The target is a papain-family (peptidase C1A) protein from the bivalve group Autobranchia; the sequence here may be just one domain of it. Its binding site combines a largely hydrophobic surface of strands and helices with neighboring loops that offer polar groups.

Target: MHDCCAKTPIASNHIFQCVLDIGGLCSTGDYPRSTSVCKNSTCQAVATVNGGKQVPTGDETAMKAAVYTTPVFALVDASHPSFQLYRAGTYIEPRCSSSMLDHALQVVGYGSASGVDYWICKNSWGVNWGMQGYIYIARNKGNMCGIASFTLYHV

The starting design is a helical minibinder of 88 residues: DIEELIEEMEEKVEEIRERIRRGSPNARQLSVLARRIEELIEELREALEELEEDEDDEEIKEEIFDIIISILLLLYAAKKIAEEEDNQ

Predicted structure:
């Protein structure tokens, strides 16, 4: 998206037309006949929004299997101040809801450290938040913040 | 066209609000989604104004795209809730 749209004259609607063009190309199922069209993470995100699969609600085992193959978008409860103030480590918020979801994250991986399982999640608040824009959210700890409650990924 | 996109987003939020008024069993979750989408639409408008002042600002272009994707995901979540309610 970045490179393709950088050459388009900027008018009030040109950026959104470029986004729509990329989305249309990605959503066809066949890649364009020309390989000179932009192919980036933006294209995957638009295709995922237009259609995709969900893991069963709260099923972090199924979510691990999905994340193994592809990034997964997840809605979470990010309404607590601890989330905005997050800097590092594994995020555990005892007051998090598994059903009152207000924020989108991209789950790009998972891991374990010192006996603690976690999800590796990319946030959209820039590189100065969290761990260079990432947050580790506790995994296998009661569907922390609803991380497995509403998911979307593309196969 | 960005104004058409924003108008569509606002129409979808109003559909969410109307479902809440009709007594949705998921009114609390739908209210959270609607409020967050409304906030993101305002952030989108602000980011678009910044882009008009500096059309080559690549960071603001990325911010705009992230906001749009977030709104679409939240709208998709609301759509799934509505579909489940309509199928009961």
């Amino acid at each position: 998206m970045h490179d393709c749209c950088a050459k388009t004259p900027i008018a009030s609607n040109h950026i959104f037309q470029c986004v729509l063009d990329i989305g249309g190309l990605c959503s066809t199922g066949d890649y364009p006949r020309s390989t000179s069209v932009c192919k980036n993470s933006t294209c995957q995100a638009v295709a995922t929004v237009n259609g995709g699969k969900q893991v069963p609600t709260g099923d972090e085992t199924a979510m691990k299997a999905a994340v193994y193959t592809t990034p997964v978008f997840a809605l979470v409860d990010a309404s607590h101040p601890s989330f905005q103030l997050y800097r590092a480590g594994t995020y555990i918020e005892p007051r998090c809801s598994s059903s009152m979801l207000d924020h989108a994250l991209q789950v790009v991986g998972y891991g374990s450290a010192s006996g603690v399982d976690y999800w590796i999640c990319k946030n959209s608040w820039g590189v100065n938040w969290g761990m260079q824009g990432y947050i580790y959210i506790a995994r296998n700890k009661g569907n922390m913040c609803g991380i497995a409650s509403f998911t979307l990924y593309h196969v | 066209d960005i104004e058409e996109l924003i108008e569509e987003m606002e129409e979808k939020v109003e559909e969410i609000r109307e479902r809440i008024r009709r007594g949705s069993p998921n009114a609390r979750q739908l209210s959270v989604l609607a409020r967050r989408i409304e906030e993101l639409i305002e952030e989108l408008r602000e980011a678009l104004e910044e882009l008009e002042e500096d059309e080559d600002d690549e960071e603001i272009k990325e911010e705009i795209f992230d906001i749009i994707i977030s709104i679409l995901l939240l709208l998709y979540a609301a759509k799934k809730i509505a579909e489940e309610e309509d199928n009961q």

Initially, the binder's third helix lies against target Phe73, Leu75, Phe150 and Leu152, while its second meets the target stretch from Met100 to Asp102. All structures and changes in binding here come from computation, not experiment. Each trial makes one or more swaps in the reference, the best design so far.

Trial 1 changes binder Leu5 to Phe, Arg28 to His and Leu72 to Gln. Only Arg28 has a steady partner, target Met100. Predicted affinity decreases. His28 keeps that partner, and Gln72 hydrogen-bonds to the backbone of target Gly23, so the contacts do not explain the loss.

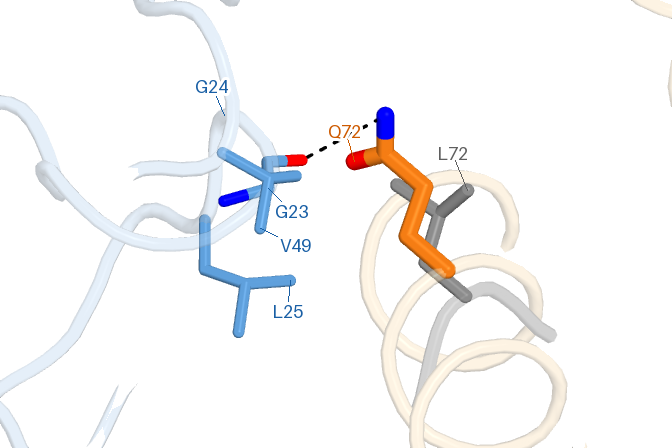
Binder Leu72 to Gln near target Gly23, with the old side chain gray, the new one orange and target residues blue. Dashes in these pictures mark polar contacts in a single prediction; the description keeps to bonds found in a majority of the models.

Trial 2 swaps Arg28 to Lys, Leu33 to Phe and Leu73 to Tyr. Respectively, the old residues touch target Met100, graze Leu101 and rest on Phe73. The set is predicted to be neutral. Phe33 reaches target Leu75, and Tyr73 packs broadly, hydrogen-bonding to the backbones of target Phe73 and Phe150. However, binder Leu74 loses target Leu75, perhaps offsetting those gains.

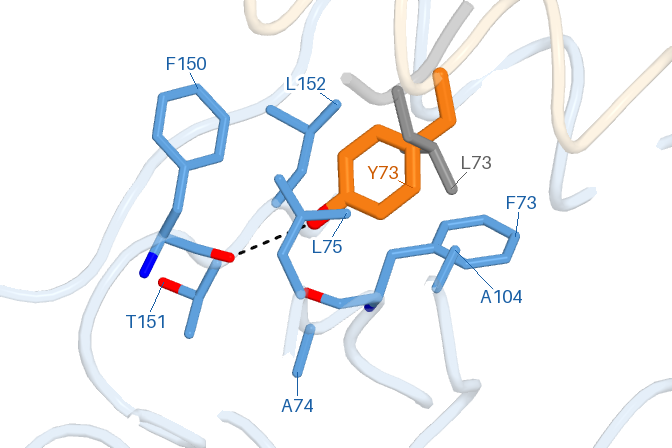
Binder Leu73 to Tyr among target Phe73, Leu75, Phe150 and Leu152.

Trial 3 makes one swap, Ala77 to His, where the alanine touches target Phe150. Predicted affinity increases greatly, and this becomes the reference. His77 touches target Leu75 as well as Phe150, and the binder resettles, bringing its Ile69 onto target Phe73 and its Leu73 onto target Leu152. The ring probably fills space that a methyl group cannot.

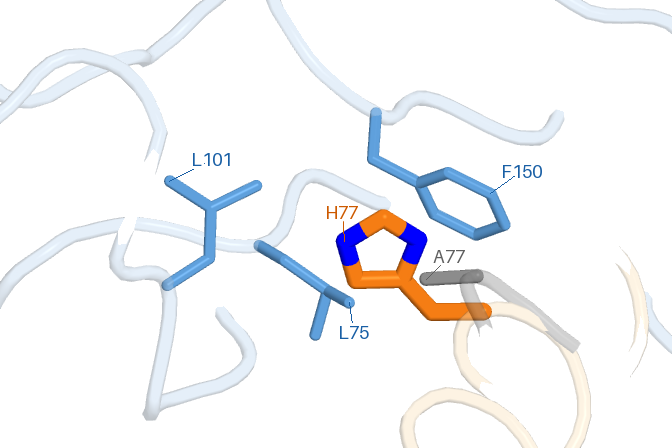
Binder Ala77 to His beside target Leu75, Leu101 and Phe150.

Trial 4 combines Arg36 to Asn, Ile68 to Trp and Ile69 to Met. Arg36 hydrogen-bonds to the backbone of target Asp102, Ile68 grazes target Val19, and Ile69 meets target Ala45, Val46 and Phe73. The combination is predicted to be strongly deleterious. Asn36 keeps the bond, Trp68 contacts target Phe16 and Val19, and Met69 lies on target Phe73 and Leu152. Losing a positive charge beside the aspartate may hurt, as may the added bulk.

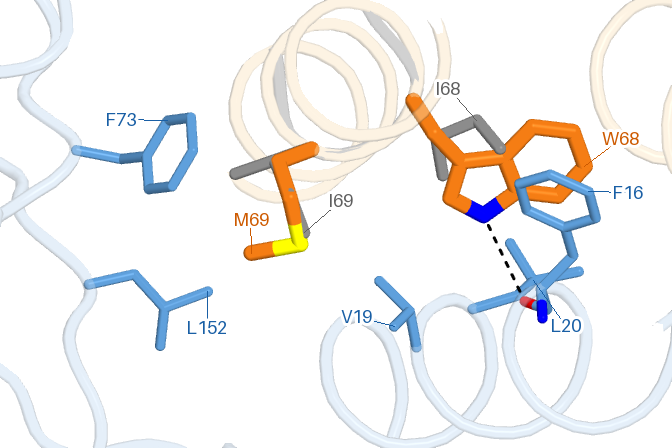
Binder Ile68 to Trp and Ile69 to Met near target Phe16 and Phe73, with the old binder overlaid on the new pose.

Trial 5 changes Asp1 to Asn, Gln29 to Arg and Lys61 to Ile. Asp1's backbone bonds to target Gln17, Gln29 touches target Met100 and bonds to the Ser99 backbone, and Lys61 has no steady partner. Predicted affinity increases, and all three are carried forward. Asn1 only brushes target His14, Arg29 keeps the glutamine's contacts, and Ile61 finds target Val37. That hydrophobic contact or the arginine's charge could be responsible.

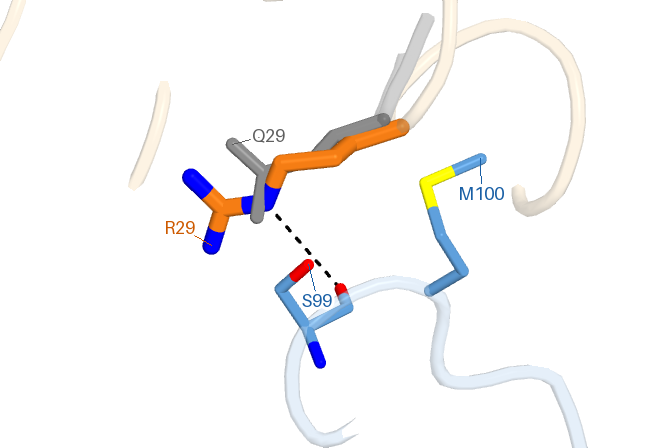
Binder Gln29 to Arg beside target Ser99 and Met100.

Trial 6 swaps Glu58 to Asn, at a position without steady target contact. The swap is predicted to be neutral and is not kept. Asn58 finds no partner either, which likely explains the indifference.

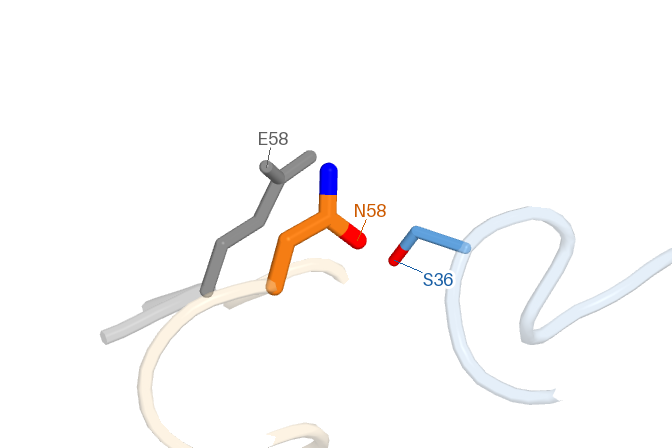
Binder Glu58 to Asn near target Ser36.

Trial 7 brings Leu33 to Ile, Arg36 to Ala and Leu74 to Arg. Leu33 grazes target Leu101, Arg36 holds target Asp102, and Leu74 lies against target Leu75 and Asp102. Predicted affinity decreases sharply. The binder cannot be placed reliably, so its new contacts are unknown. Removing the aspartate's partner and pushing a charge against a leucine are both plausible causes.

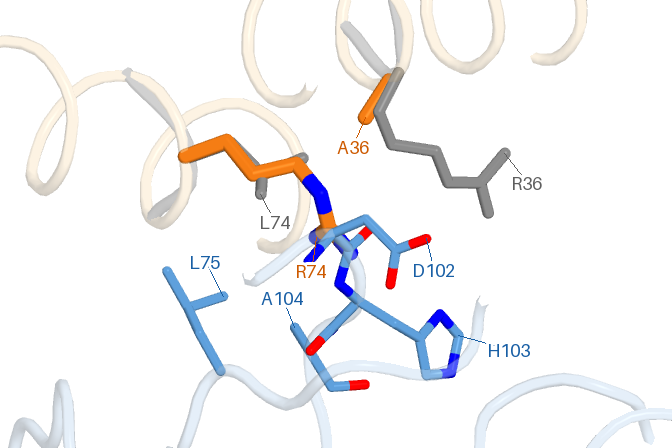
Binder Leu74 to Arg and Arg36 to Ala, overlaid on the earlier pose near target Leu75 and Asp102.

Trial 8 changes Gln88 to Asn at the binder's tail, which makes no lasting target contact. Predicted affinity is essentially unchanged. Asn88 is also unengaged, presumably too distant to matter.

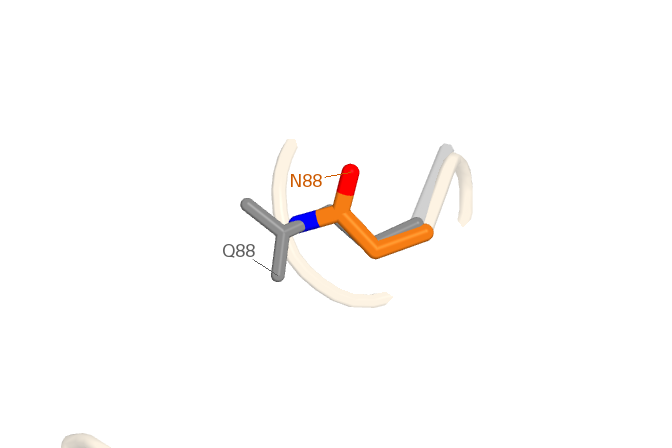
Binder Gln88 to Asn, with no target residue close enough to draw.

Trial 9 swaps Asn1 to Phe, Asp66 to Trp and Leu73 to Val. Asn1 brushes target His14, Asp66 touches target Ser124, and Leu73 sits on target Phe73 and Leu152. Together they are predicted to be deleterious. Phe1 has no steady partner, Trp66 meets target Ala45 and Phe73, and Val73 trades target Phe73 for Leu75. Valine's shorter reach and weaker helix preference may contribute, though the tryptophan could too.

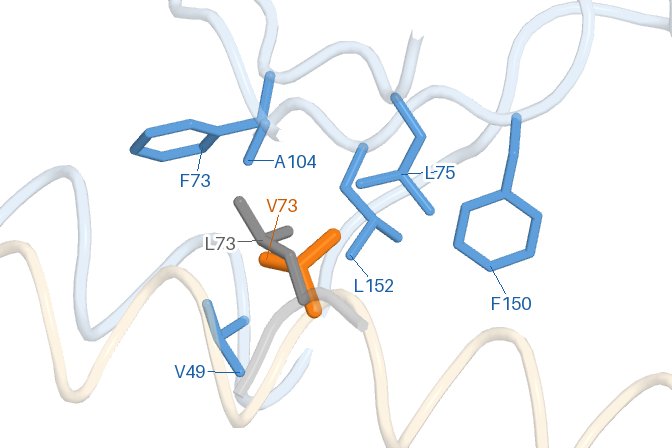
Binder Leu73 to Val among target Phe73, Leu75 and Leu152.

Trial 10 combines Leu5 to Met, Arg36 to Tyr and Glu58 to Phe. Leu5 now touches target Ile15, Arg36 holds target Asp102, and Glu58 is unengaged. Predicted affinity decreases greatly, and no dependable arrangement emerges. Suspicion again falls on the lost charge at binder position 36, although that swap is not isolated.

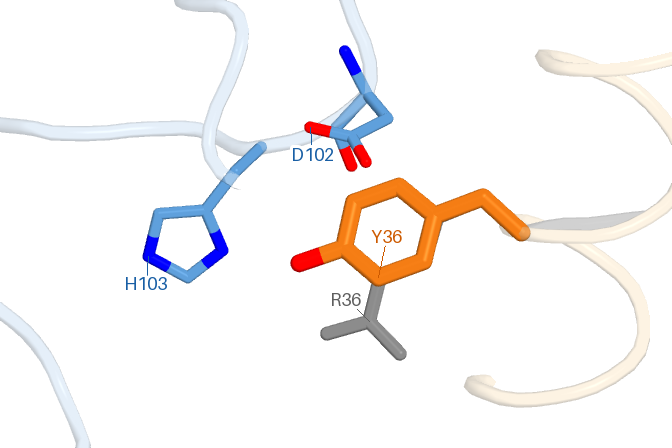
Binder Arg36 to Tyr, overlaid on the earlier pose beside target Asp102 and His103.

Trial 11 changes Leu74 to Met, Tyr76 to Met and Lys80 to Gln. Leu74 contacts target Leu75 and Asp102, Tyr76 covers target Phe150 and Leu152, and Lys80 shares that phenylalanine. The set is predicted to be beneficial and becomes the reference. Met74 touches target Leu75 and His103, Met76 retains target Leu152, and Gln80 adds a hydrogen bond to target Gln54. Flexible methionines may fit this surface better, or the new bond may supply the gain.

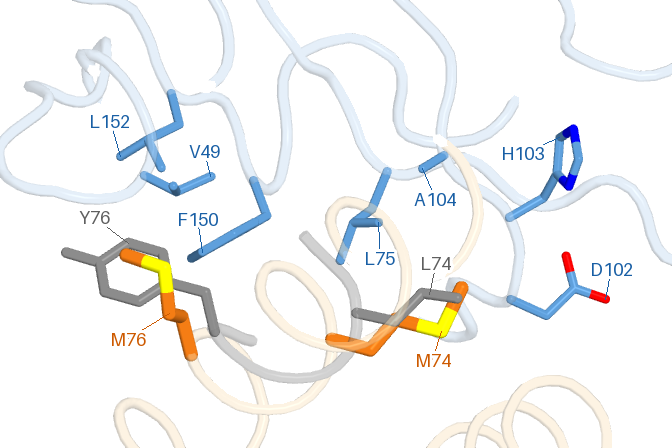
Binder Leu74 to Met and Tyr76 to Met near target Leu75, His103 and Leu152.

Trial 12 swaps Arg29 to Leu, Ile61 to Val and His77 to Tyr. Arg29 engages target Ser99 and Met100, Ile61 touches target Val37, and His77 nestles among target Leu75, Leu101 and Phe150. The result is predicted to be strongly deleterious, with no trustworthy pose to inspect. Leucine's side chain cannot hydrogen-bond, valine is shorter and tyrosine may be too large; any could matter.

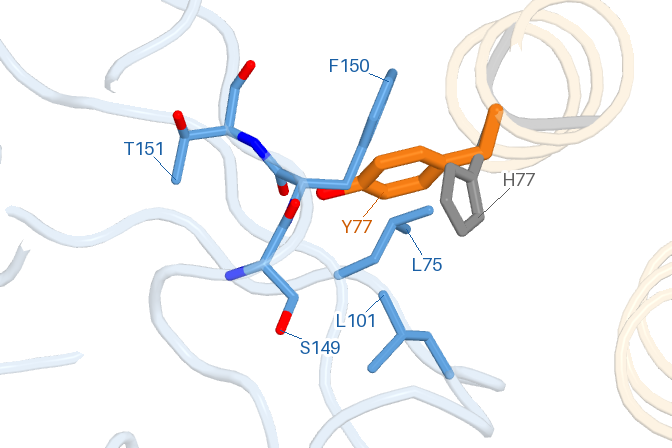
Binder His77 to Tyr, overlaid on the earlier pose among target Leu75, Leu101 and Phe150.

Trial 13 brings Arg29 to His, Glu55 to Thr and Glu58 to Pro. Arg29 engages target Ser99 and Met100, Glu55 lacks a partner, and Glu58 now hydrogen-bonds to target Ser36. Predicted affinity decreases steeply. His29 bonds to the backbones of target Ser99 and Leu101, while Thr55 and Pro58 make no steady contact. Histidine is mostly uncharged and proline can distort a helix, so either may be responsible.

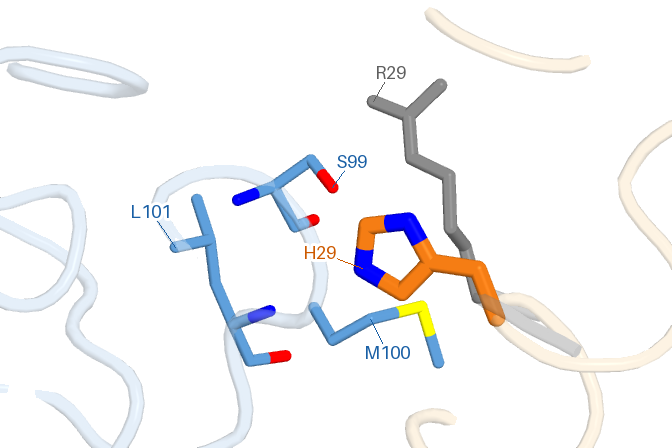
Binder Arg29 to His beside target Ser99, Met100 and Leu101.

Trial 14 changes Glu58 to Leu, Glu62 to Gln and Phe65 to Ser. Glu58 bonds to target Ser36, Glu62 grazes target Lys39, and Phe65 contacts target Ile22, Val37 and Thr42. Predicted affinity holds about level. Leu58 loses the bond, Gln62 brushes target Thr42, and Ser65 hydrogen-bonds to that threonine. The lost contacts may be dispensable, or new ones may compensate.

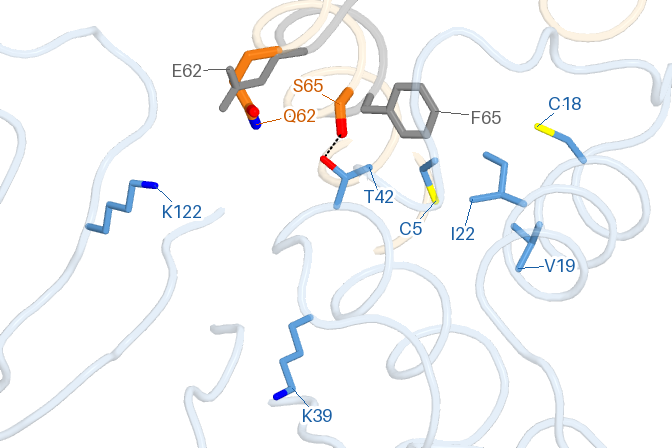
Binder Phe65 to Ser and Glu62 to Gln near target Ile22, Lys39 and Thr42.

Trial 15 combines Arg29 to Lys, Arg36 to Lys and Ser70 to Gly. The arginines bond to the backbones of target Ser99 and Asp102, while Ser70 skims target Ala104. These swaps are predicted to be neutral. Gly70 remains marginal, and both lysines stay against their partners without the hydrogen bonds, suggesting that length and positive charge matter more than those bonds.

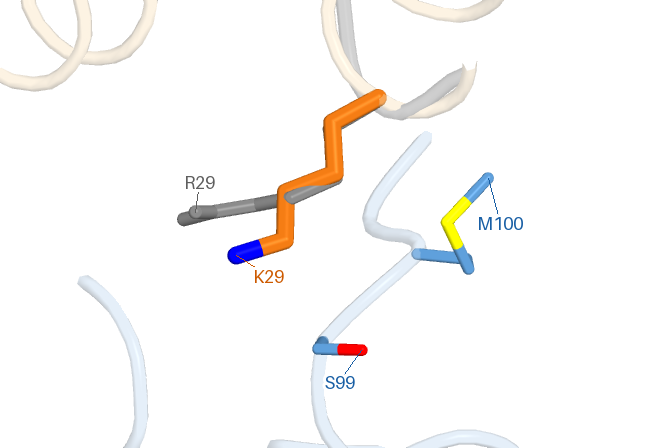
Binder Arg29 to Lys beside target Ser99 and Met100.

Trial 16 swaps Arg28 to Gln, where the arginine leans on target Met100. Predicted affinity stays about the same, and the reference stands. Gln28 keeps the contact, so charge seems unnecessary here.

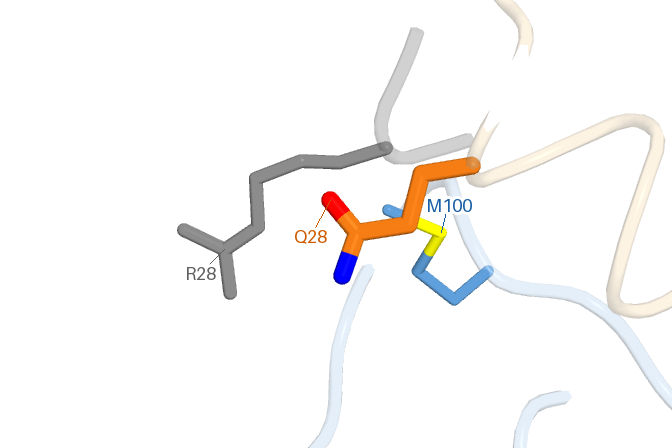
Binder Arg28 to Gln beside target Met100.

The best design is the reference from trial 11, carrying Asn1, Arg29, Ile61, Met74, Met76, His77 and Gln80. Its interface is confidently modelled, and its predicted affinity is far above the starting design's.

Final design: NIEELIEEMEEKVEEIRERIRRGSPNARRLSVLARRIEELIEELREALEELEEDEDDEEIIEEIFDIIISILLMLMHAKQIAEEEDNQ

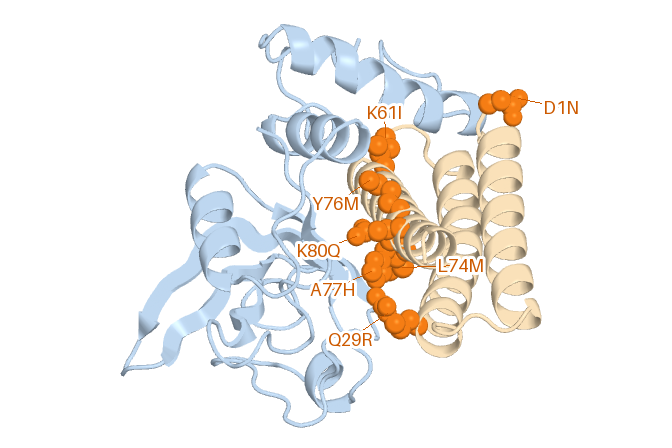
The final complex, with the target pale blue, the binder pale orange and side chains that differ from the start as orange spheres.

For this target, the predictions most clearly favor histidine at binder position 77, against target Leu75, Leu101 and Phe150, the only gain traced to a single swap. Around it, they favor sizeable hydrophobic side chains at binder positions 69, 73, 74 and 76, covering target Phe73, Leu75 and Leu152. Binder Gln80 beside target Gln54 and binder Ile61 on target Val37 also belong to favored combinations. Along target Ser99 to Asp102, the preference is for long, positive side chains at binder positions 29 and 36, whereas binder positions 28, 58, 65 and 88 tolerate some change.

On the less certain evidence of grouped swaps, the predictions argue against removing the binder's positive charge at 29 or 36, shrinking 73, placing a charge at 74, enlarging 77 to tyrosine, or introducing tryptophan at 66 or 68 or proline at 58.